Target, elongation factor 1-beta from Haloarcula marismortui: MGKVAAKIKVMPESPEVDLDDLQERLEGVLPEGTKINGFEREDVAFGLVALTPTVIVPDDTGGTEAVEEAFANVDDVESVSIESTGRL

Starting nanobody (VHH), numbered sequentially: QVQLQESGGGLVQAGGSLRLSCTTSGFTSRSGILSWFRQAPGEEREFVGAILLRSDLTDYADSVKGRFTISRDNAKNTFYLQMNSLKTEDTAVYYCAAVRDFRFRIKSPEDYDYWGQGTQVTVSS

Folding the sequences together gives this model.
Amino acid sequence: MGKVAAKIKVMPESPEVDLDDLQERLEGVLPEGTKINGFEREDVAFGLVALTPTVIVPDDTGGTEAVEEAFANVDDVESVSIESTGRL
Amino acid sequence: QVQLQESGGGLVQAGGSLRLSCTTSGFTSRSGILSWFRQAPGEEREFVGAILLRSDLTDYADSVKGRFTISRDNAKNTFYLQMNSLKTEDTAVYYCAAVRDFRFRIKSPEDYDYWGQGTQVTVSS
């Protein structure tokens, strides 16, 4: 049974969003069988800071899609995009 | 089918003000970006400022912060560049630009898919 690591970049809606709180909320919506191995932060346009979890999902094509949808439905999220993927 | 059209350029004395308009047609985006660039003779296009459509957050080049303001009127499909305290160094052709999908980088011309034809702003001393 293989796993996929995906870096999923999450843009908050405003610079006032508490990133520590957003990290906890993203962890709280993970689909069953997935986990987060750390977060990266990057200053981006508009005074925003992007938050990029590395997500470990089962090796099937639906795993990252479910995570993307879950993250996109979290309050204070402007956008979600896959930055990279790698098989483990 | 996307069209952007700038207007409002002209001749203005240093210290004066001018408002540019960019009318968009065929452009619909919830999370896109509208921006202003400018190009002086013999120079490359320079980022002036941008507005994020979903939240109306704005970002500006350091050279214009505090003097220029971007705003928009969704009912008219128009966004504006209000230019105050103009300097002769602000003389350029001003372009509006747009991209439909969100990008994390916004300050290079390569980040934008749609462009207007430009409007001349001339600031005299």

All structures and outcomes below are computed predictions, untested by experiment.

## Round 1

R54F+V99R+F102Y altered CDR2 and CDR3 of the starting nanobody, which had no reliable placement on the target and so no assignable contacts. The combination was predicted to be harmful. The variant also lacked a reliable placement, leaving no contacts to explain the result.

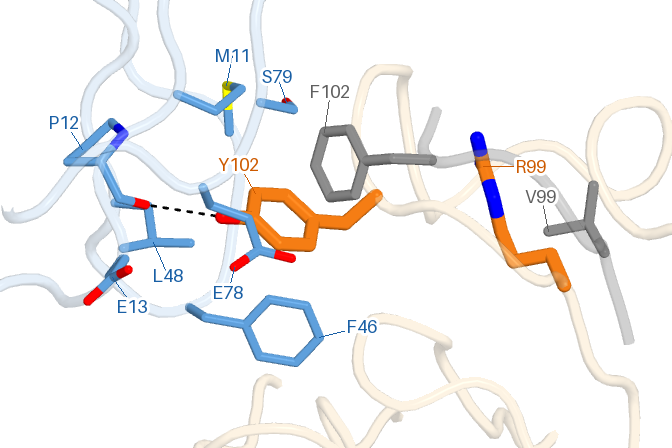
Binder swaps F102Y+V99R near target M11, F46 and E78, with old side chains gray, new ones orange and target residues blue. Dashes in these pictures mark polar contacts in a single prediction; only those that persist from model to model count as bonds in the text.

## Round 2

D59Y replaced a CDR2 aspartate, its partners unknown, with a bulky aromatic residue. This swap was also predicted to be harmful. No dependable binding mode emerged to suggest why, and the starting design remained the incumbent.

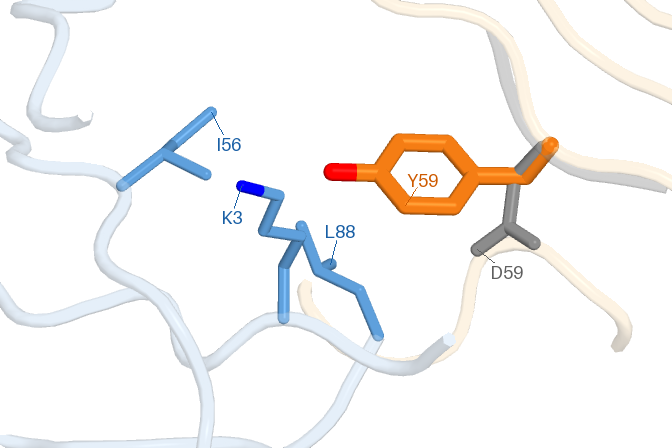
Binder swap D59Y with target K3, I56 and L88, the old binder overlaid on the new pose.

## Round 3

F104G removed a CDR3 phenyl ring that had no assignable contacts. It was predicted to be helpful and was carried forward. The nanobody now adopted a defined pose, with a main-chain hydrogen bond between its G104 and target A45. Glycine's small size and flexibility probably let the backbones approach each other.

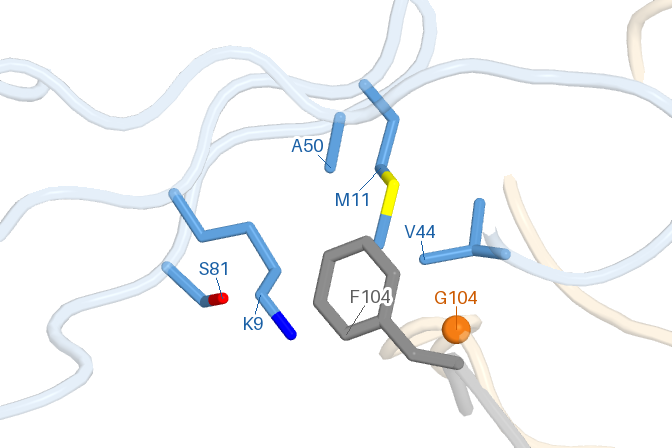
Binder swap F104G near target K9, M11, V44 and S81.

## Round 4

L52V+S55V changed CDR2, where L52 rested against target F46 and S55 grazed target E13 and E78. The pair was predicted to be very harmful. The pose became uncertain, perhaps because the shorter valine at 52 could not reach F46, although neither swap was tested alone.

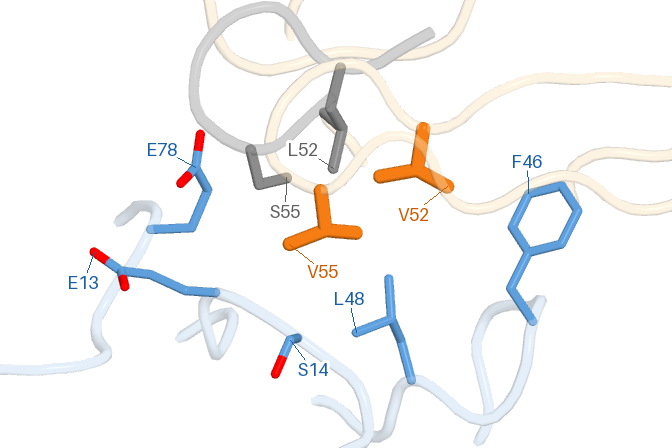
Binder swaps L52V+S55V near target E13, F46 and E78.

## Round 5

S55G+G104Y replaced the serine bordering target E13 and E78 and the glycine bonded to target A45. Together they were predicted to be harmful. G55 made no lasting contact, while Y104 lay against target K9 and hydrogen-bonded to target E83. Binder R54 switched its salt bridge from target E13 to E78, and binder F102 lost its packing against target M11 and L48. A ring at 104 may have shifted CDR3, sacrificing hydrophobic contact.

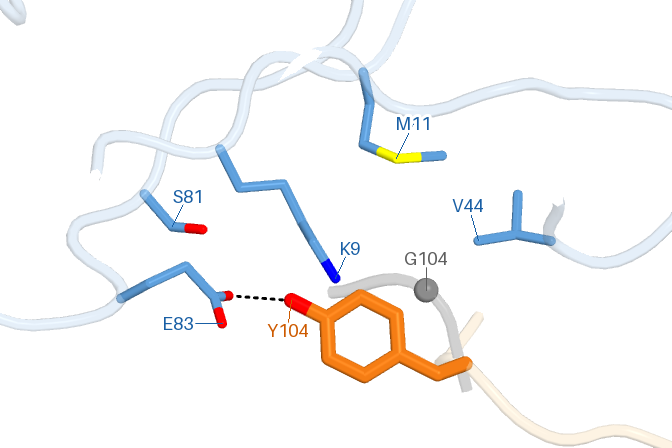
Binder swap G104Y near target K9, M11 and E83.

## Round 6

R103N replaced a CDR3 arginine that only brushed target K9, M11, S81 and I82. The swap was predicted to be harmless but brought no gain, so the incumbent stayed. N103 formed a backbone hydrogen bond to target K9, and binder R54 gained a salt bridge with target E78. The arginine side chain apparently contributed little.

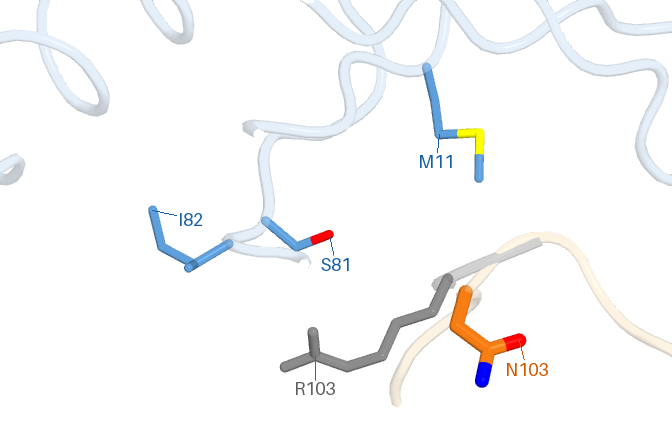
Binder swap R103N near target M11, S81 and I82.

## Round 7

I51L+L52W+L57Y reshaped the CDR2 surface around target F46, which I51 skimmed and L52 pressed against; L57 covered target P15, F46 and L48. This set was predicted to be strongly harmful. No reliable pose remained. The larger rings may have crowded the space that F46 occupied.

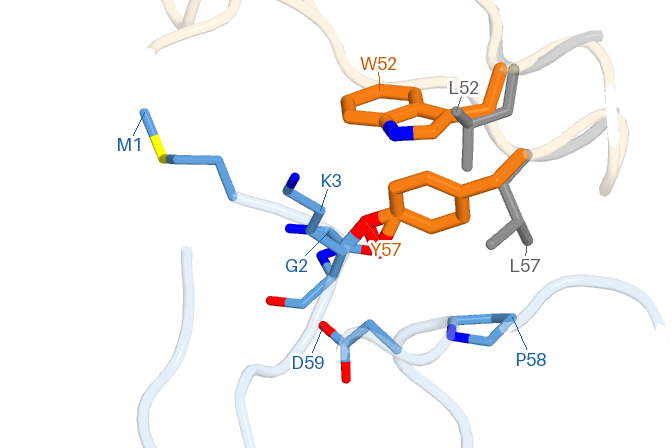
Binder swaps L52W+L57Y with target M1, K3 and P58, the old binder overlaid on the new pose.

## Round 8

L57Q+D59M+G104F altered both CDR2 and CDR3. L57 had packed against target P15, F46 and L48, D59 had contacted F46 and hydrogen-bonded to its backbone, and G104 had bonded to target A45. The swaps were predicted to be severely harmful, and the placement became uncertain. Restoring F104 reversed the earlier gain and might alone account for this, though lost packing and hydrogen bonding could have contributed.

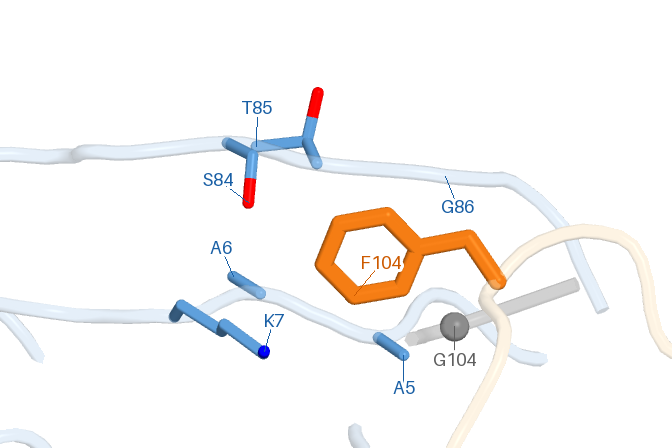
Binder swap G104F with target A5, K7 and T85, the old binder overlaid on the new pose.

## Round 9

I33S+T58L+D59F changed further neighbors of target F46: I33 in CDR1 packed against it, T58 lay at its edge, and D59 held its backbone. Predicted to be very harmful, the combination left no dependable pose. Serine offers less nonpolar surface and a phenylalanine side chain cannot replace aspartate's hydrogen bond, so either could have disrupted the fit.

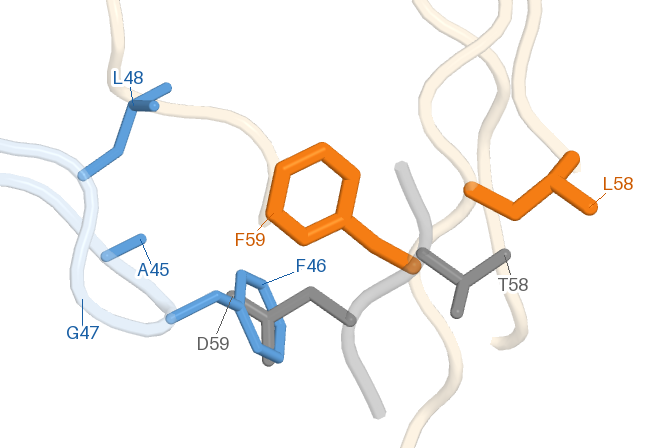
Binder swaps T58L+D59F near target A45, F46, G47 and L48.

## Round 10

R54S+S55R+D101K moved an arginine along CDR2 and reversed a CDR3 charge. R54 had formed a salt bridge with target E13, bonded to the target V77 backbone and leaned on target E78. S55 had grazed E13 and E78, and D101 had no stable partner.

The set was predicted to be helpful and became the incumbent. R55 took over the E13 salt bridge, S54 hydrogen-bonded to E78, and K101 lay along target S79 and bonded to the target V80 backbone. Binder S31 and L52 also settled against E78. The added net positive charge plausibly suited this acidic patch, but no swap could be credited individually.

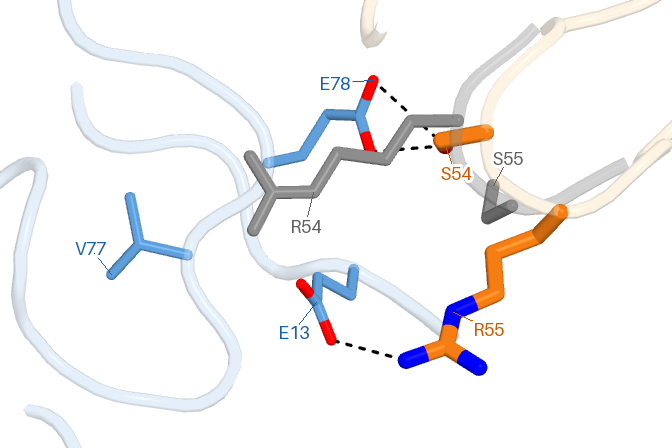
Binder swaps R54S+S55R near target E13, V77 and E78.

## Round 11

R55A+R103N removed the arginine paired with target E13 and the one loosely touching target K9, M11 and S81. The pair was predicted to be harmful. A55 scarcely reached E13, while N103 again made a backbone hydrogen bond to K9. Binder K101 gained packing against target V80 and S81, but binder R105 approached the like-charged K9. Since R103N alone had been harmless on the previous incumbent, the lost salt bridge was the likelier cause.

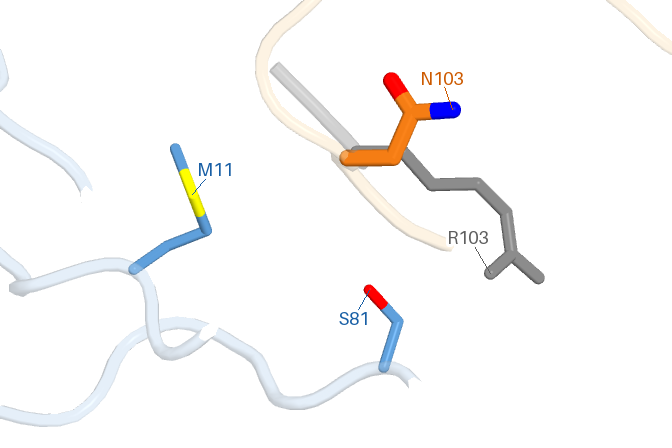
Binder swap R103N near target M11 and S81.

## Round 12

S31H+I51L replaced a CDR1 serine resting on target E78 and an isoleucine at the margin of target F46. These swaps were predicted to be helpful, and both were kept. H31 retained the packing and hydrogen-bonded to the side chain and backbone of E78, while binder R103 gained a hydrogen bond to target S81. L51 remained marginal, which pointed to histidine as the contributor without isolating it.

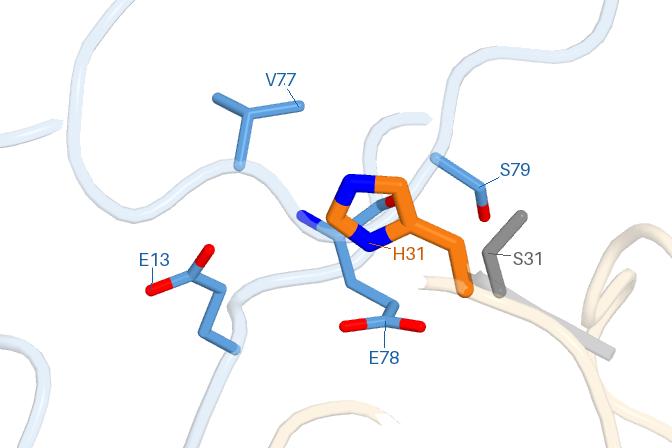
Binder swap S31H near target E13, V77, E78 and S79.

## Round 13

A50F+L52N changed binder residues that both sat against target F46, with L52 also contacting target E78. The change was predicted to be highly harmful. The nanobody could no longer be placed reliably, possibly because bulk at 50 obstructed F46 or a polar amide at 52 made a poor partner for its ring.

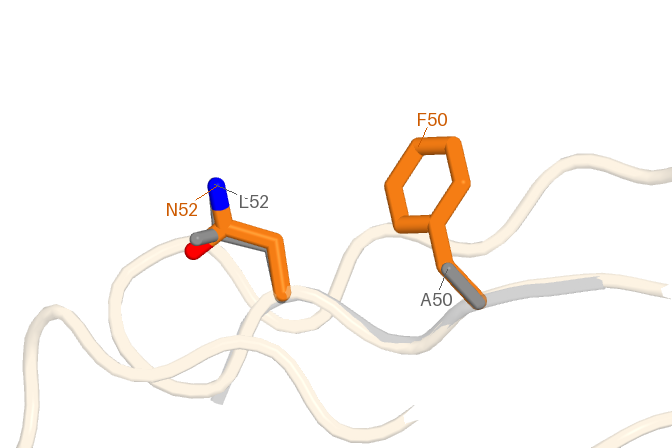
Binder swaps A50F+L52N, the old binder overlaid on the new pose, with no target residue near enough to draw.

## Round 14

L52V+R55H shortened the leucine touching target F46 and E78 and replaced the arginine paired with target E13. The two were predicted to be strongly harmful, and the defined pose disappeared. As in round 4, valine may have underfilled position 52; the shorter, mostly neutral histidine was also unlikely to preserve the salt bridge.

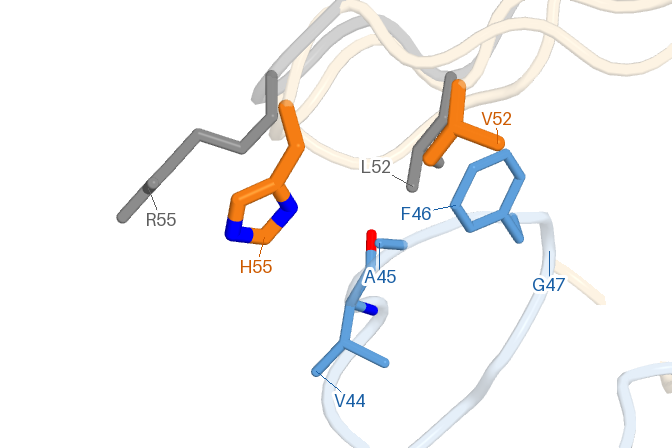
Binder swaps L52V+R55H with target V44, A45 and F46, the old binder overlaid on the new pose.

## Round 15

H31Y+S54K replaced residues that both hydrogen-bonded to target E78. This pair was predicted to be very harmful. Y31 touched E78 without hydrogen bonding, K54 formed a salt bridge with it, and binder R55 added contacts with target S14 and the E13 backbone. However, binder L52, L57 and K101 lost their packing against target E78, L48 and S79, respectively. The larger side chains probably displaced their neighbors, outweighing the new charge pair.

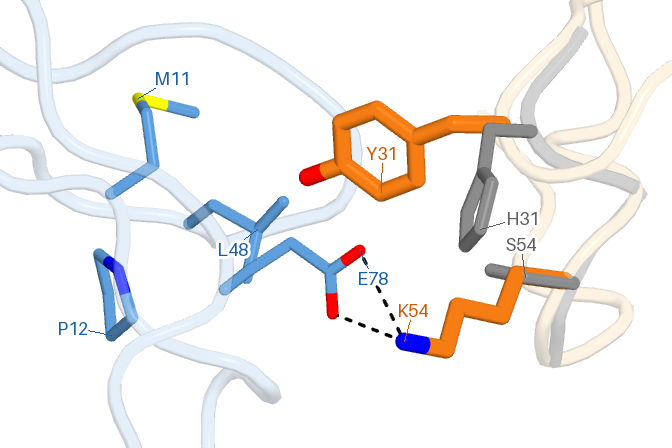
Binder swaps H31Y+S54K with target M11, P12, L48 and E78, the old binder overlaid on the new pose.

## Best design and target preferences

The best design was the round 12 incumbent, carrying S31H+I51L+R54S+S55R+D101K+F104G. It was predicted to be far better than the start, with moderate confidence in its interface.

Final sequence: QVQLQESGGGLVQAGGSLRLSCTTSGFTSRHGILSWFRQAPGEEREFVGALLLSRDLTDYADSVKGRFTISRDNAKNTFYLQMNSLKTEDTAVYYCAAVRKFRGRIKSPEDYDYWGQGTQVTVSS

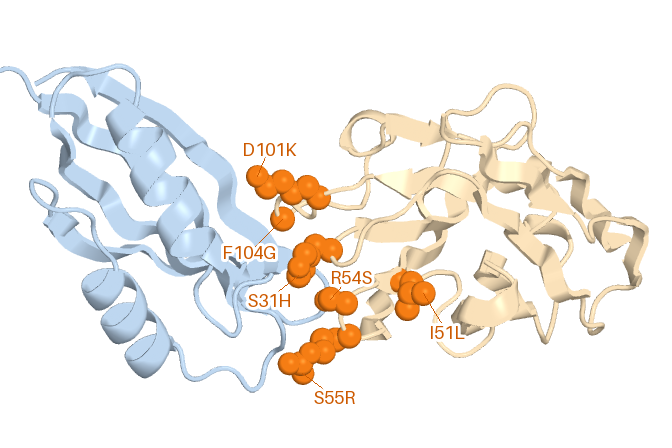
The final complex, with the target pale blue, the binder pale orange and side chains differing from the start as orange spheres.

The predictions favored a close-fitting nonpolar pocket around target F46, formed by binder I33, A50, L52, L57, F102 and I106, with D59 hydrogen-bonding to the F46 backbone. Binder F102 also spread its aromatic contact across target M11, V44, A45 and L48.

Beside this pocket, the predictions favored hydrogen-bond donors and well-placed positive charge: binder H31 and a small S54 for target E78, R55 for target E13, and K101 along target S79 and V80. Binder position 104 did best as glycine, while 103 tolerated asparagine on an earlier incumbent.

The predictions argued against aromatic residues at 104, simultaneous enlargement of 31 and 54, loss of the arginine at 55, and changes in the size or polarity of the pocket lining. Most of these lessons came from combined swaps, so the role of each position remained an inference.